Side-chain changes in a nanobody against a STAS/SEC14 domain-containing protein

The starting design is a 124-residue nanobody that sits with all three CDR loops against a STAS/SEC14 domain-containing protein from a Methylocystaceae bacterium. Every structure here is computed, and every verdict on binding comes from a prediction about the interface rather than a measurement.

Target sequence: MIILDTDFAPWEGERPTGRVQFSVYDEQVLKYNISGCVDKTLLDVYGSIHEPALQKIKQNGGSWYALFVFKNVTEVTDEALDAIYHYLTALKEKQLLSQYSALVFPNEITISKDKQLAFIECFNKAGASCKSFDRESVALDWLFSCSLS

Starting nanobody: QVQLVESGGGLVQAGDSLRLACAASGITVGRYRTGWFRQAPGKEREYIARILIFGGRTYYADSVKGRYTISRDNAKNTAYLQMNSLKPEDTANYYCAAAKYGLNGRDESKYDYWGQGTQVTVSS

Structure prediction before any mutation:
């Protein structure tokens, strides 16, 4: 069940080719499906709908964990990585950043290992504990282990 | 075909304990959030408790907190509601329900599957 989708966000400028879909799995896991080109335009659209949604989720209580599934992601730009770090830091300051974040980079993904590591470091530097995995099931197992601590 | 079947209801006296069971078929109980609700005669259905998939975390309505415990046994594909220190006002038909998604597990509209209920009657 999808709560947010950047393809349907109100937007006046040129639309991004990438897409983020966001749902809540089991009340506590914020699940993101990411596809296409992750560029600054995608992040601007995402930010315009994502932070308000997190505020509403926080008002309903509960702790949460994040799961990011990079499906058919073809590119992550350096400009996007800078924007991601800034955004995550802003979320941390507002107590909206998930404490644990799992990133799923499937084996067939074409973005370089250096870009994958840079993505992970954005989360860790912003104050989230972040690890990457090649399958969603393993990522969920890790998040589960974190929830027991 | 998904089925949830409650059992363990009956007539008890105030202060007694009862354990309700919710046996599932067609789904694996450990892969679903399980909720318990109750409905007293002439009243709206009331949220009681839930156990999440993730971390097995449990939540309770204020009216039962400290007296009720929700759990599950994945090997038996069954969820349980342990009810202690029962009061006459706990008299109701008790329902289990299951879902995977949604923000508000207190909201009965957020559950996909429902049992038919088991009656609990607590006499003074």
């Amino acid at each position: 069940m999808i709560i947010l989708d950047t393809d349907f966000a109100p937007w006046e400028g040129e639309r991004p080719t990438g897409r983020v879909q966001f749902s809540v799995y089991d009340e506590q896991v914020l699940k993101y499906n990411i596809s296409g080109c992750v560029d600054k335009t995608l992040l601007d659209v995402y930010g315009s709908i994502h932070e308000p949604a997190l505020q509403k989720i926080k008002q309903n209580g509960g702790s949460w964990y994040a799961l990011f599934v990079f499906k058919n992601v073809t590119e992550v730009t350096d400009e996007a990585l800078d924007a991601i770090y800034h955004y995550l830091t802003a979320l941390k300051e507002k107590q909206l950043l998930s404490q644990y974040s799992a990133l799923v980079f499937p084996n067939e993904i074409t973005i370089s290992k250096d870009k994958q590591l840079a993505f992970i470091e954005c989360f860790n530097k912003a104050g989230a504990s972040c690890k990457s995995f090649d399958r969603e099931s393993v990522a969920l197992d890790w998040l589960f282990s974190c929830s027991l601590s | 075909q998904v089925q949830l079947v409650e059992s363990g209801g009956g007539l008890v006296q105030a202060g007694d304990s009862l354990r309700l069971a919710c046996a599932a078929s067609g789904i694996t109980v450990g892969r679903y959030r399980t909720g318990w609700f109750r409905q007293a005669p002439g009243k709206e259905r009331e949220y009681i408790a839930r156990i999440l998939i993730f971390g097995g975390r449990t939540y309770y309505a204020d009216s039962v907190k400290g007296r009720y415990t929700i759990s599950r046994d994945n090997a038996k594909n069954t969820a349980y509601l342990q009810m202690n220190s029962l009061k006459p006002e706990d008299t109701a038909n008790y329902y289990c329900a299951a879902a995977k998604y949604g923000l508000n597990g207190r909201d009965e509209s957020k559950y996909d599957y429902w049992g038919q209920g088991t009656q609990v009657t607590v006499s003074s």

Numbering runs sequentially along each chain, with no antibody scheme. The binder gathers around the target's acidic loop, D26 and E27, and the strands on either side. Binder R33 and R50 form salt bridges with E27, while the backbones of binder I53, F54 and K100 hydrogen bond to D26. The F54 ring lies against target V29, Y65 and a helix carrying L143, F144 and S147. Each mutant is made from the best design so far and compared with it.

The first mutant changes R to Q at position 57, in CDR2, and it ranks worse. R57 hydrogen bonds to target Q28, and with glutamine there is no reliable pose. The shorter, neutral side chain may lack the reach to keep that bond. The starting design stays.

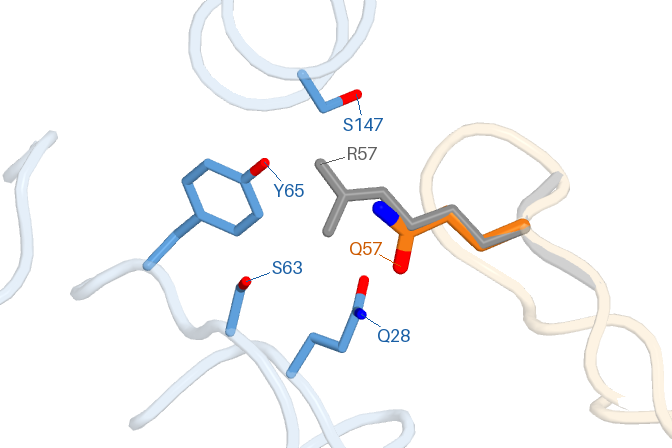
R to Q at position 57 on the earlier pose, with the old side chain gray, the new one orange, and target Q28, S63, Y65 and S147 blue. Each close-up shows one of several predicted models, with close polar atoms joined by dashes; only those that persist from model to model count as bonds in the text.

With L to G at position 52, also in CDR2, predicted affinity falls. The leucine rests against target E27 and Q28, whereas the glycine mutant cannot be placed with confidence. Removing the side chain probably leaves a gap and loosens the loop, and the change is dropped.

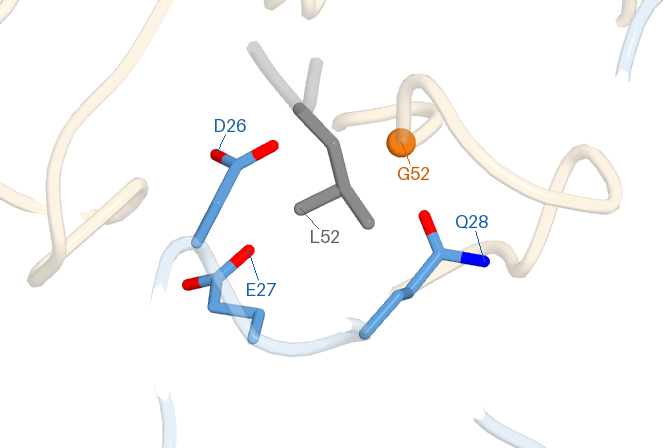
L to G at position 52, beside target D26, E27 and Q28.

Changing K to E at position 110, in CDR3, has a positive predicted effect. The lysine has no lasting contact with the target, while the glutamate touches target M1. Elsewhere, binder F54 picks up target Y25 and L140, binder Y101 gains a hydrogen bond to target K31, and binder Y59 loses its bond to Q28. The charge reversal may therefore act indirectly, through how the loops settle. E110 is carried forward.

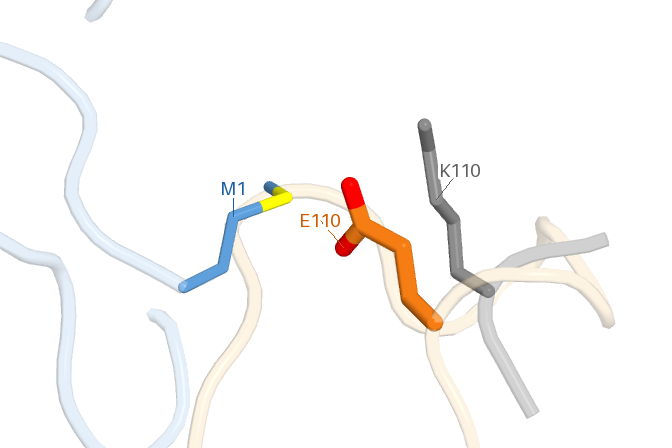
K to E at position 110, with target M1.

The next mutant combines L to N at position 52, K to R at position 100 and Y to I at position 101. It ranks far better, and the pose shifts. Where L52 only leaned on the target, N52 sits against D26 and hydrogen bonds to its backbone and to E27, a natural job for a small amide beside an acidic loop. Position 100 leaves target Y25 and D26 for the helix, where arginine lies on L140 and forms a salt bridge with D141. I101 gives up the tyrosine's hydrogen bond to target K31, keeps Y25, and adds D26, V29 and L140.

In the shifted pose, binder R31 reaches target D141 and F144, and binder R33 trades E27 for D26. Polar groups now seem better matched to the acidic loop and nonpolar ones to the patch beside it, but this mutant cannot assign the gain to any single change. All three are kept.

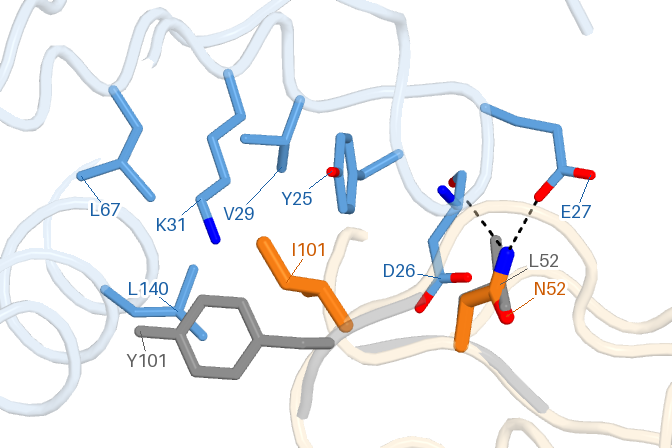
Y to I at position 101 and L to N at position 52, with the old binder laid onto the new pose, near target Y25, D26, E27, V29 and L140.

For F to S at position 54, predicted affinity falls sharply. In the best design so far, F54 hydrogen bonds through its backbone to target Q28 and nestles among Q28, V29, Y65, L143, F144 and S147. The serine mutant has no dependable pose, plausibly because a small polar group leaves this largely hydrophobic site empty. F54 stays.

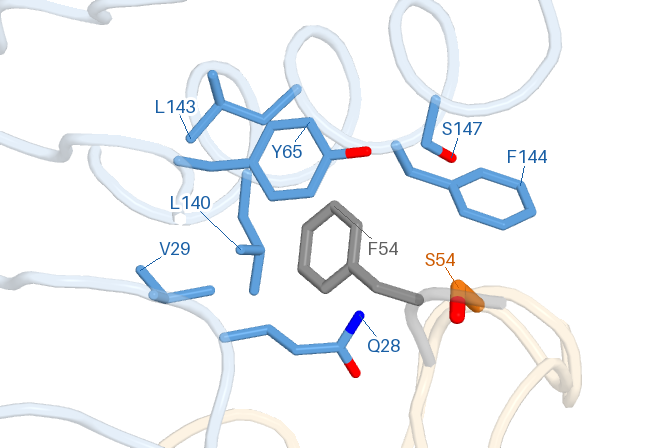
F to S at position 54 on the earlier pose, among target V29, Y65, L143 and F144.

Going back from R to K at position 100 ranks far worse. Lysine keeps both the contact with target L140 and the salt bridge with D141, and it also touches S137, although binder N52 no longer rests against D26. These small differences do not explain so large a loss. Arginine's flat guanidinium group may fit the helix better, and R100 is retained.

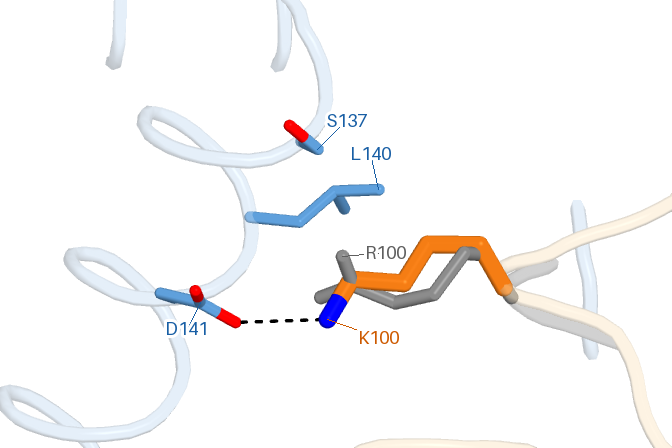
R to K at position 100, with target S137, L140 and D141.

Together, R to G at position 31, Y to F at position 59 and R to E at position 100 have a negative predicted effect. Both arginines form salt bridges with target D141, and Y59 lies against E27. The mutant adopts a different pose, in which the G31 backbone hydrogen bonds to target K94, E100 grazes target E51, Q55 and K94, and F59 has no consistent partner. An acid facing D141 could disfavor the old pose, though the changes cannot be separated here. None is kept.

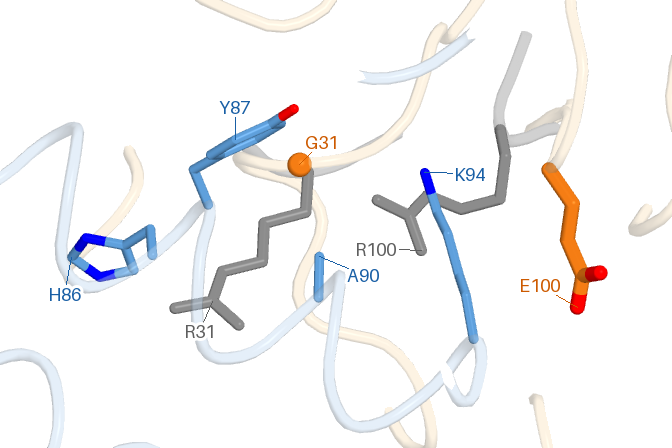
R to E at position 100 and R to G at position 31, with the old binder laid onto the new pose, near target H86, Y87, A90 and K94.

Another mutant carries R to K at position 100, I to Y at position 101 and L to Y at position 103, and it ranks far worse. The pose shifts toward the starting arrangement. K100 leaves the helix for target Y25 and D26, and of the isoleucine's partners Y101 retains only Y25. Position 103 moves from target M1, I3 and Y25 to target V24, K56 and I57, hydrogen bonding to K56. Binder R33 returns to E27, and binder R31 loses D141. Since N52 is still present, it appears unable to hold the newer pose against these changes, which are discarded.

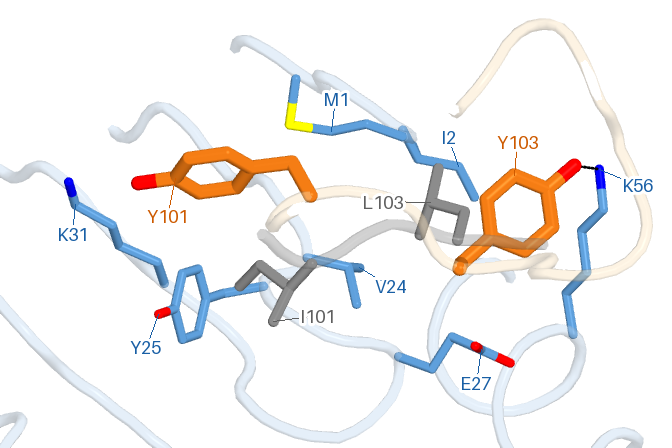
L to Y at position 103 and I to Y at position 101, with the old binder laid onto the new pose, near target M1, V24, Y25 and K56.

With I to L at position 101, predicted affinity is essentially unchanged. Leucine meets the same target residues, Y25, D26, V29 and L140, which suggests that either branched aliphatic shape fits. Binder N52 loses its packing against D26 here too, so that loss alone is unlikely to explain the result for lysine at position 100. The design keeps I101.

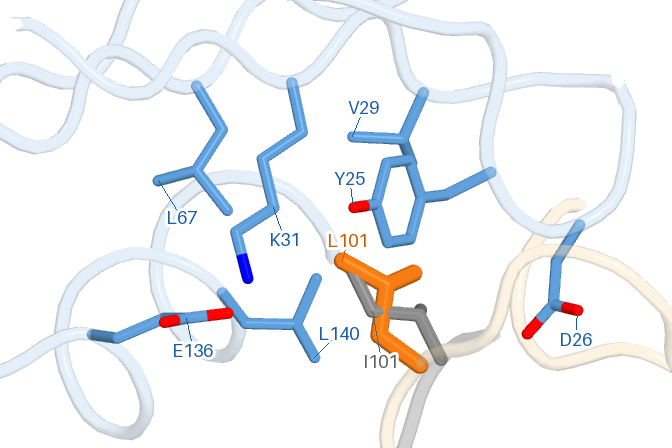
I to L at position 101, among target Y25, D26, V29 and L140.

The predicted effect of G to K at position 102 is strongly negative. G102 uses its backbone to hydrogen bond with target D26, including the aspartate's main chain, and the lysine mutant yields no trustworthy pose. A positive charge near an acid sounds attractive, but such a close backbone approach may leave no room for a side chain. Glycine stays.

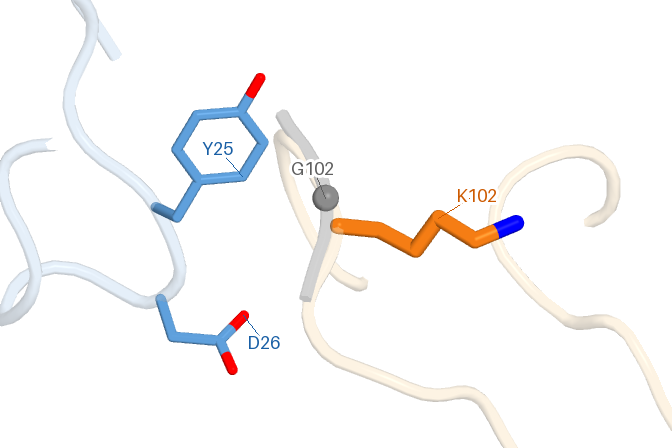
G to K at position 102, beside target Y25 and D26.

Changing I to Q at position 101 ranks far worse. Isoleucine covers target Y25, D26, V29 and L140, while the glutamine mutant's placement is uncertain. As the similarly sized leucine is tolerated, the likely problem is a polar amide on a mostly nonpolar surface. The change is not kept.

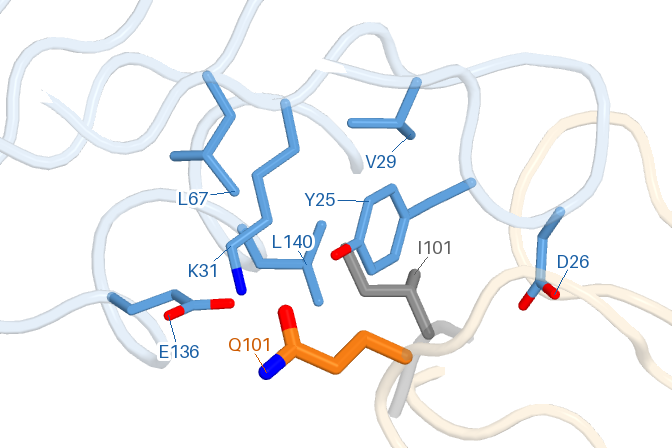
I to Q at position 101 on the earlier pose, with target Y25, D26, V29 and L140.

After R to V at position 100, predicted affinity falls a long way. No convincing pose emerges, but valine has no charge to replace the salt bridge with target D141 and may be too short to lie along L140. Taken with the lysine result, this suggests that both charge and shape matter, and arginine remains.

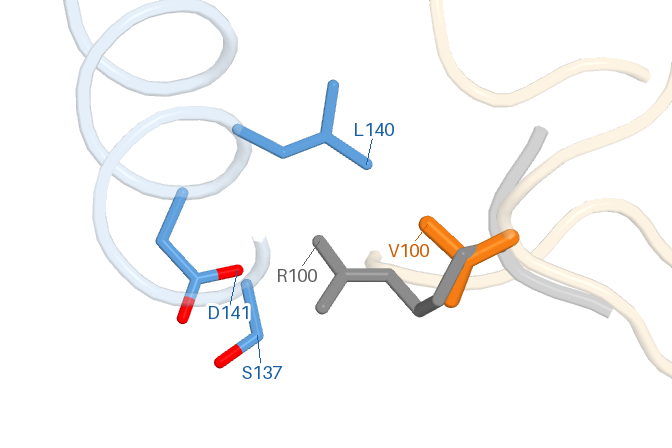
R to V at position 100 on the earlier pose, with target S137, L140 and D141.

The mutant with F to Y at position 54 ranks far worse. Tyrosine adds only a hydroxyl to the ring that sits among target V29, Y65, L143 and F144, yet the complex can no longer be modelled with confidence. The site may have neither room nor a hydrogen bonding partner for that group. Phenylalanine is retained.

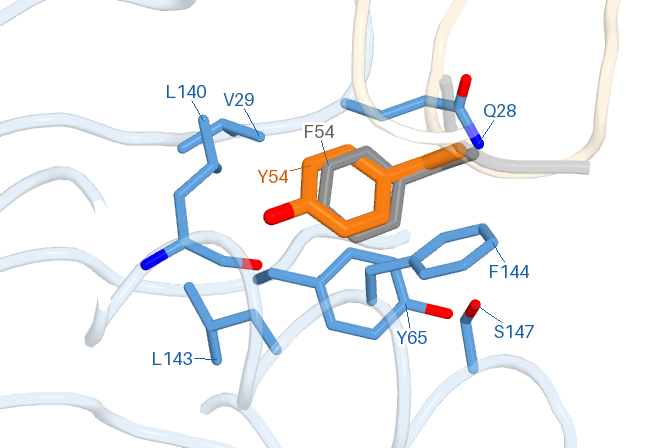
F to Y at position 54 on the earlier pose, among target V29, Y65, L143 and F144.

With G to I at position 30, in CDR1, predicted affinity rises. Glycine only brushes target F144, whereas isoleucine settles against it. The gain probably comes from covering more of this aromatic residue with a nonpolar side chain while the other contacts hold. I30 joins the best design so far.

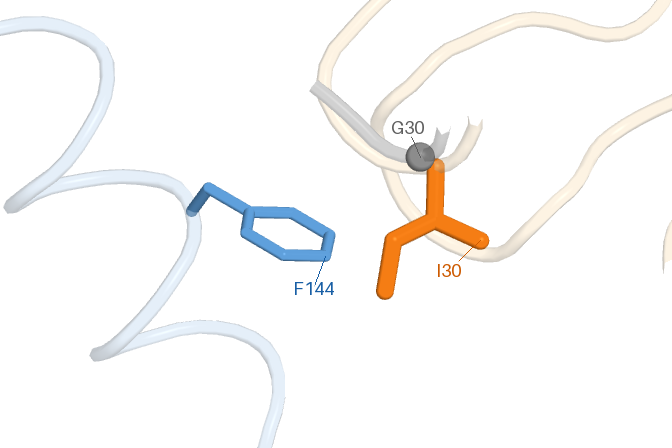
G to I at position 30, with target F144.

Changing G to M at position 102 has a large negative predicted effect. In place of glycine's backbone hydrogen bonds to target D26, there is no reliable pose to inspect. A neutral side chain thus fares like the charged lysine, pointing to crowding or backbone geometry as the cause. G102 stays.

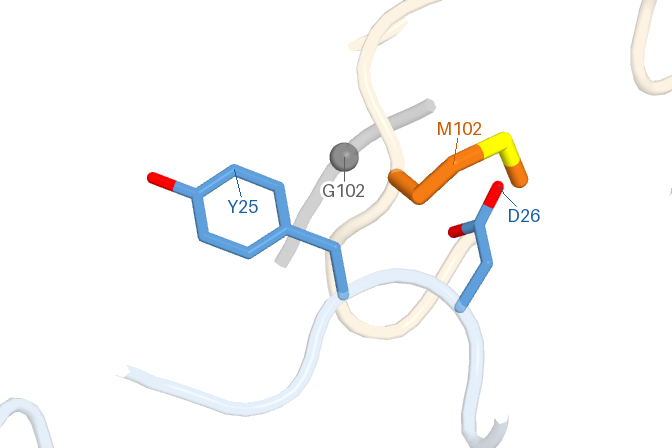
G to M at position 102 on the earlier pose, beside target Y25 and D26.

Combining R to K at position 100, G to S at position 102 and L to S at position 103 makes predicted affinity fall steeply. Position 100 loses target L140 and D141, and S102 only skims Y25 and D26, without glycine's hydrogen bonds. Position 103 exchanges its seat on target I3 and Y25 for glancing contact with M1 and E27. Binder R33 regains its salt bridge with E27, and the I53 and F54 backbones bond to D26 again, but this apparently cannot make up for a loosened CDR3. The loss cannot be pinned on one change, and all are dropped.

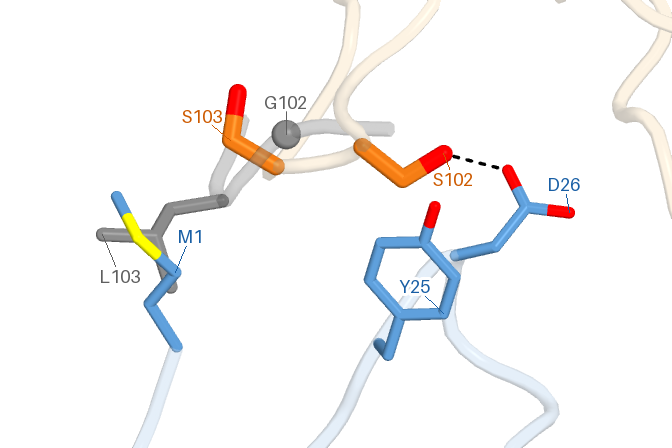
L to S at position 103 and G to S at position 102, with the old binder laid onto the new pose, near target M1, Y25 and D26.

A change of N to P at position 52 ranks far worse. Asparagine hydrogen bonds to target E27 and the D26 backbone, while proline makes only faint contact with D26, E27 and Q28. Binder I53 also loses target F144, and F54 loses L140. Proline cannot donate a hydrogen bond, and its rigid ring may distort the rest of CDR2. N52 is kept.

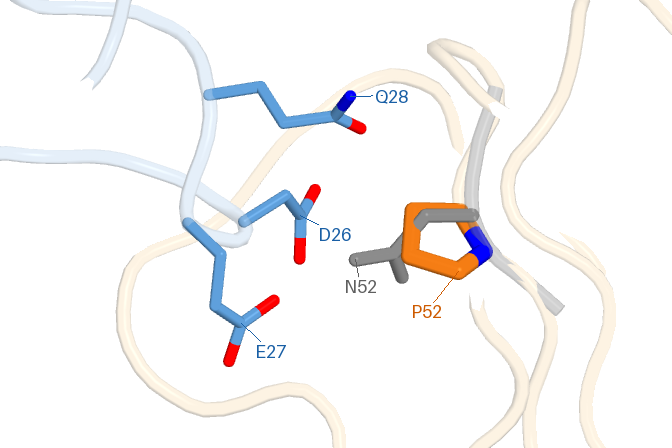
N to P at position 52, beside target D26, E27 and Q28.

For R to S at position 31, Y to M at position 59 and I to F at position 101 together, the predicted effect is strongly negative. Before the changes, R31 engages target D141 and F144, Y59 rests on E27, and I101 fits among Y25, D26, V29 and L140. The mutant's pose is too uncertain to read. A lost salt bridge and an oversized ring are both plausible causes, but neither is tested alone, and the mutant is set aside.

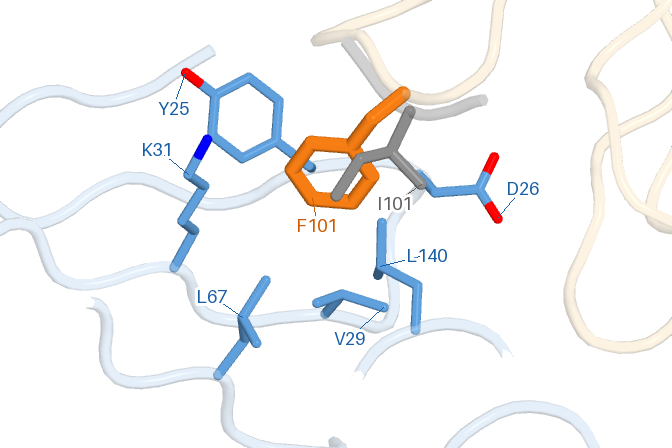
I to F at position 101, among target Y25, D26, V29 and L140.

The best design overall carries G to I at position 30, L to N at position 52, K to R at position 100, Y to I at position 101 and K to E at position 110. It ranks far better than the start, and its interface is predicted with confidence.

Final nanobody: QVQLVESGGGLVQAGDSLRLACAASGITVIRYRTGWFRQAPGKEREYIARINIFGGRTYYADSVKGRYTISRDNAKNTAYLQMNSLKPEDTANYYCAAARIGLNGRDESEYDYWGQGTQVTVSS

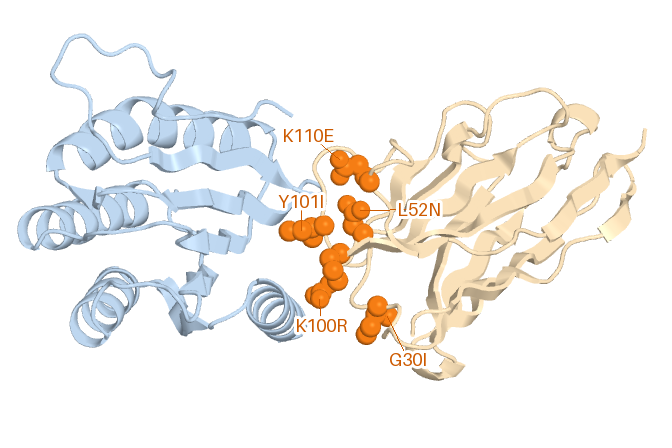
The whole final complex, with the target pale blue, the binder pale orange and the side chains that differ from the start as orange spheres.

The predictions favor a binder that meets the target's acidic loop with polar groups and covers the neighboring strands and helix with nonpolar ones. At the loop, binder R33 pairs with D26 and R50 with E27, asparagine at position 52 supplies hydrogen bonds, and glycine at position 102 brings the backbone up to D26. At target D141, they favor arginine specifically at position 100, accompanied by binder R31.

On the nonpolar surface, they favor phenylalanine at position 54, isoleucine or leucine at position 101, and isoleucine at position 30 against target F144. Binder L103 covers target I3 and Y25, though it is never changed alone. Glutamate is preferred to lysine at position 110, despite having no steady contact in the final complex.

The changes to avoid, by these predictions, are a side chain at position 102, glycine or proline at 52, serine or tyrosine at 54, glutamine at 101, and lysine or valine at 100. Glutamine at 57 is also disfavored, at least in the starting design. At positions 54 and 100, even a conservative substitution costs a great deal of predicted affinity.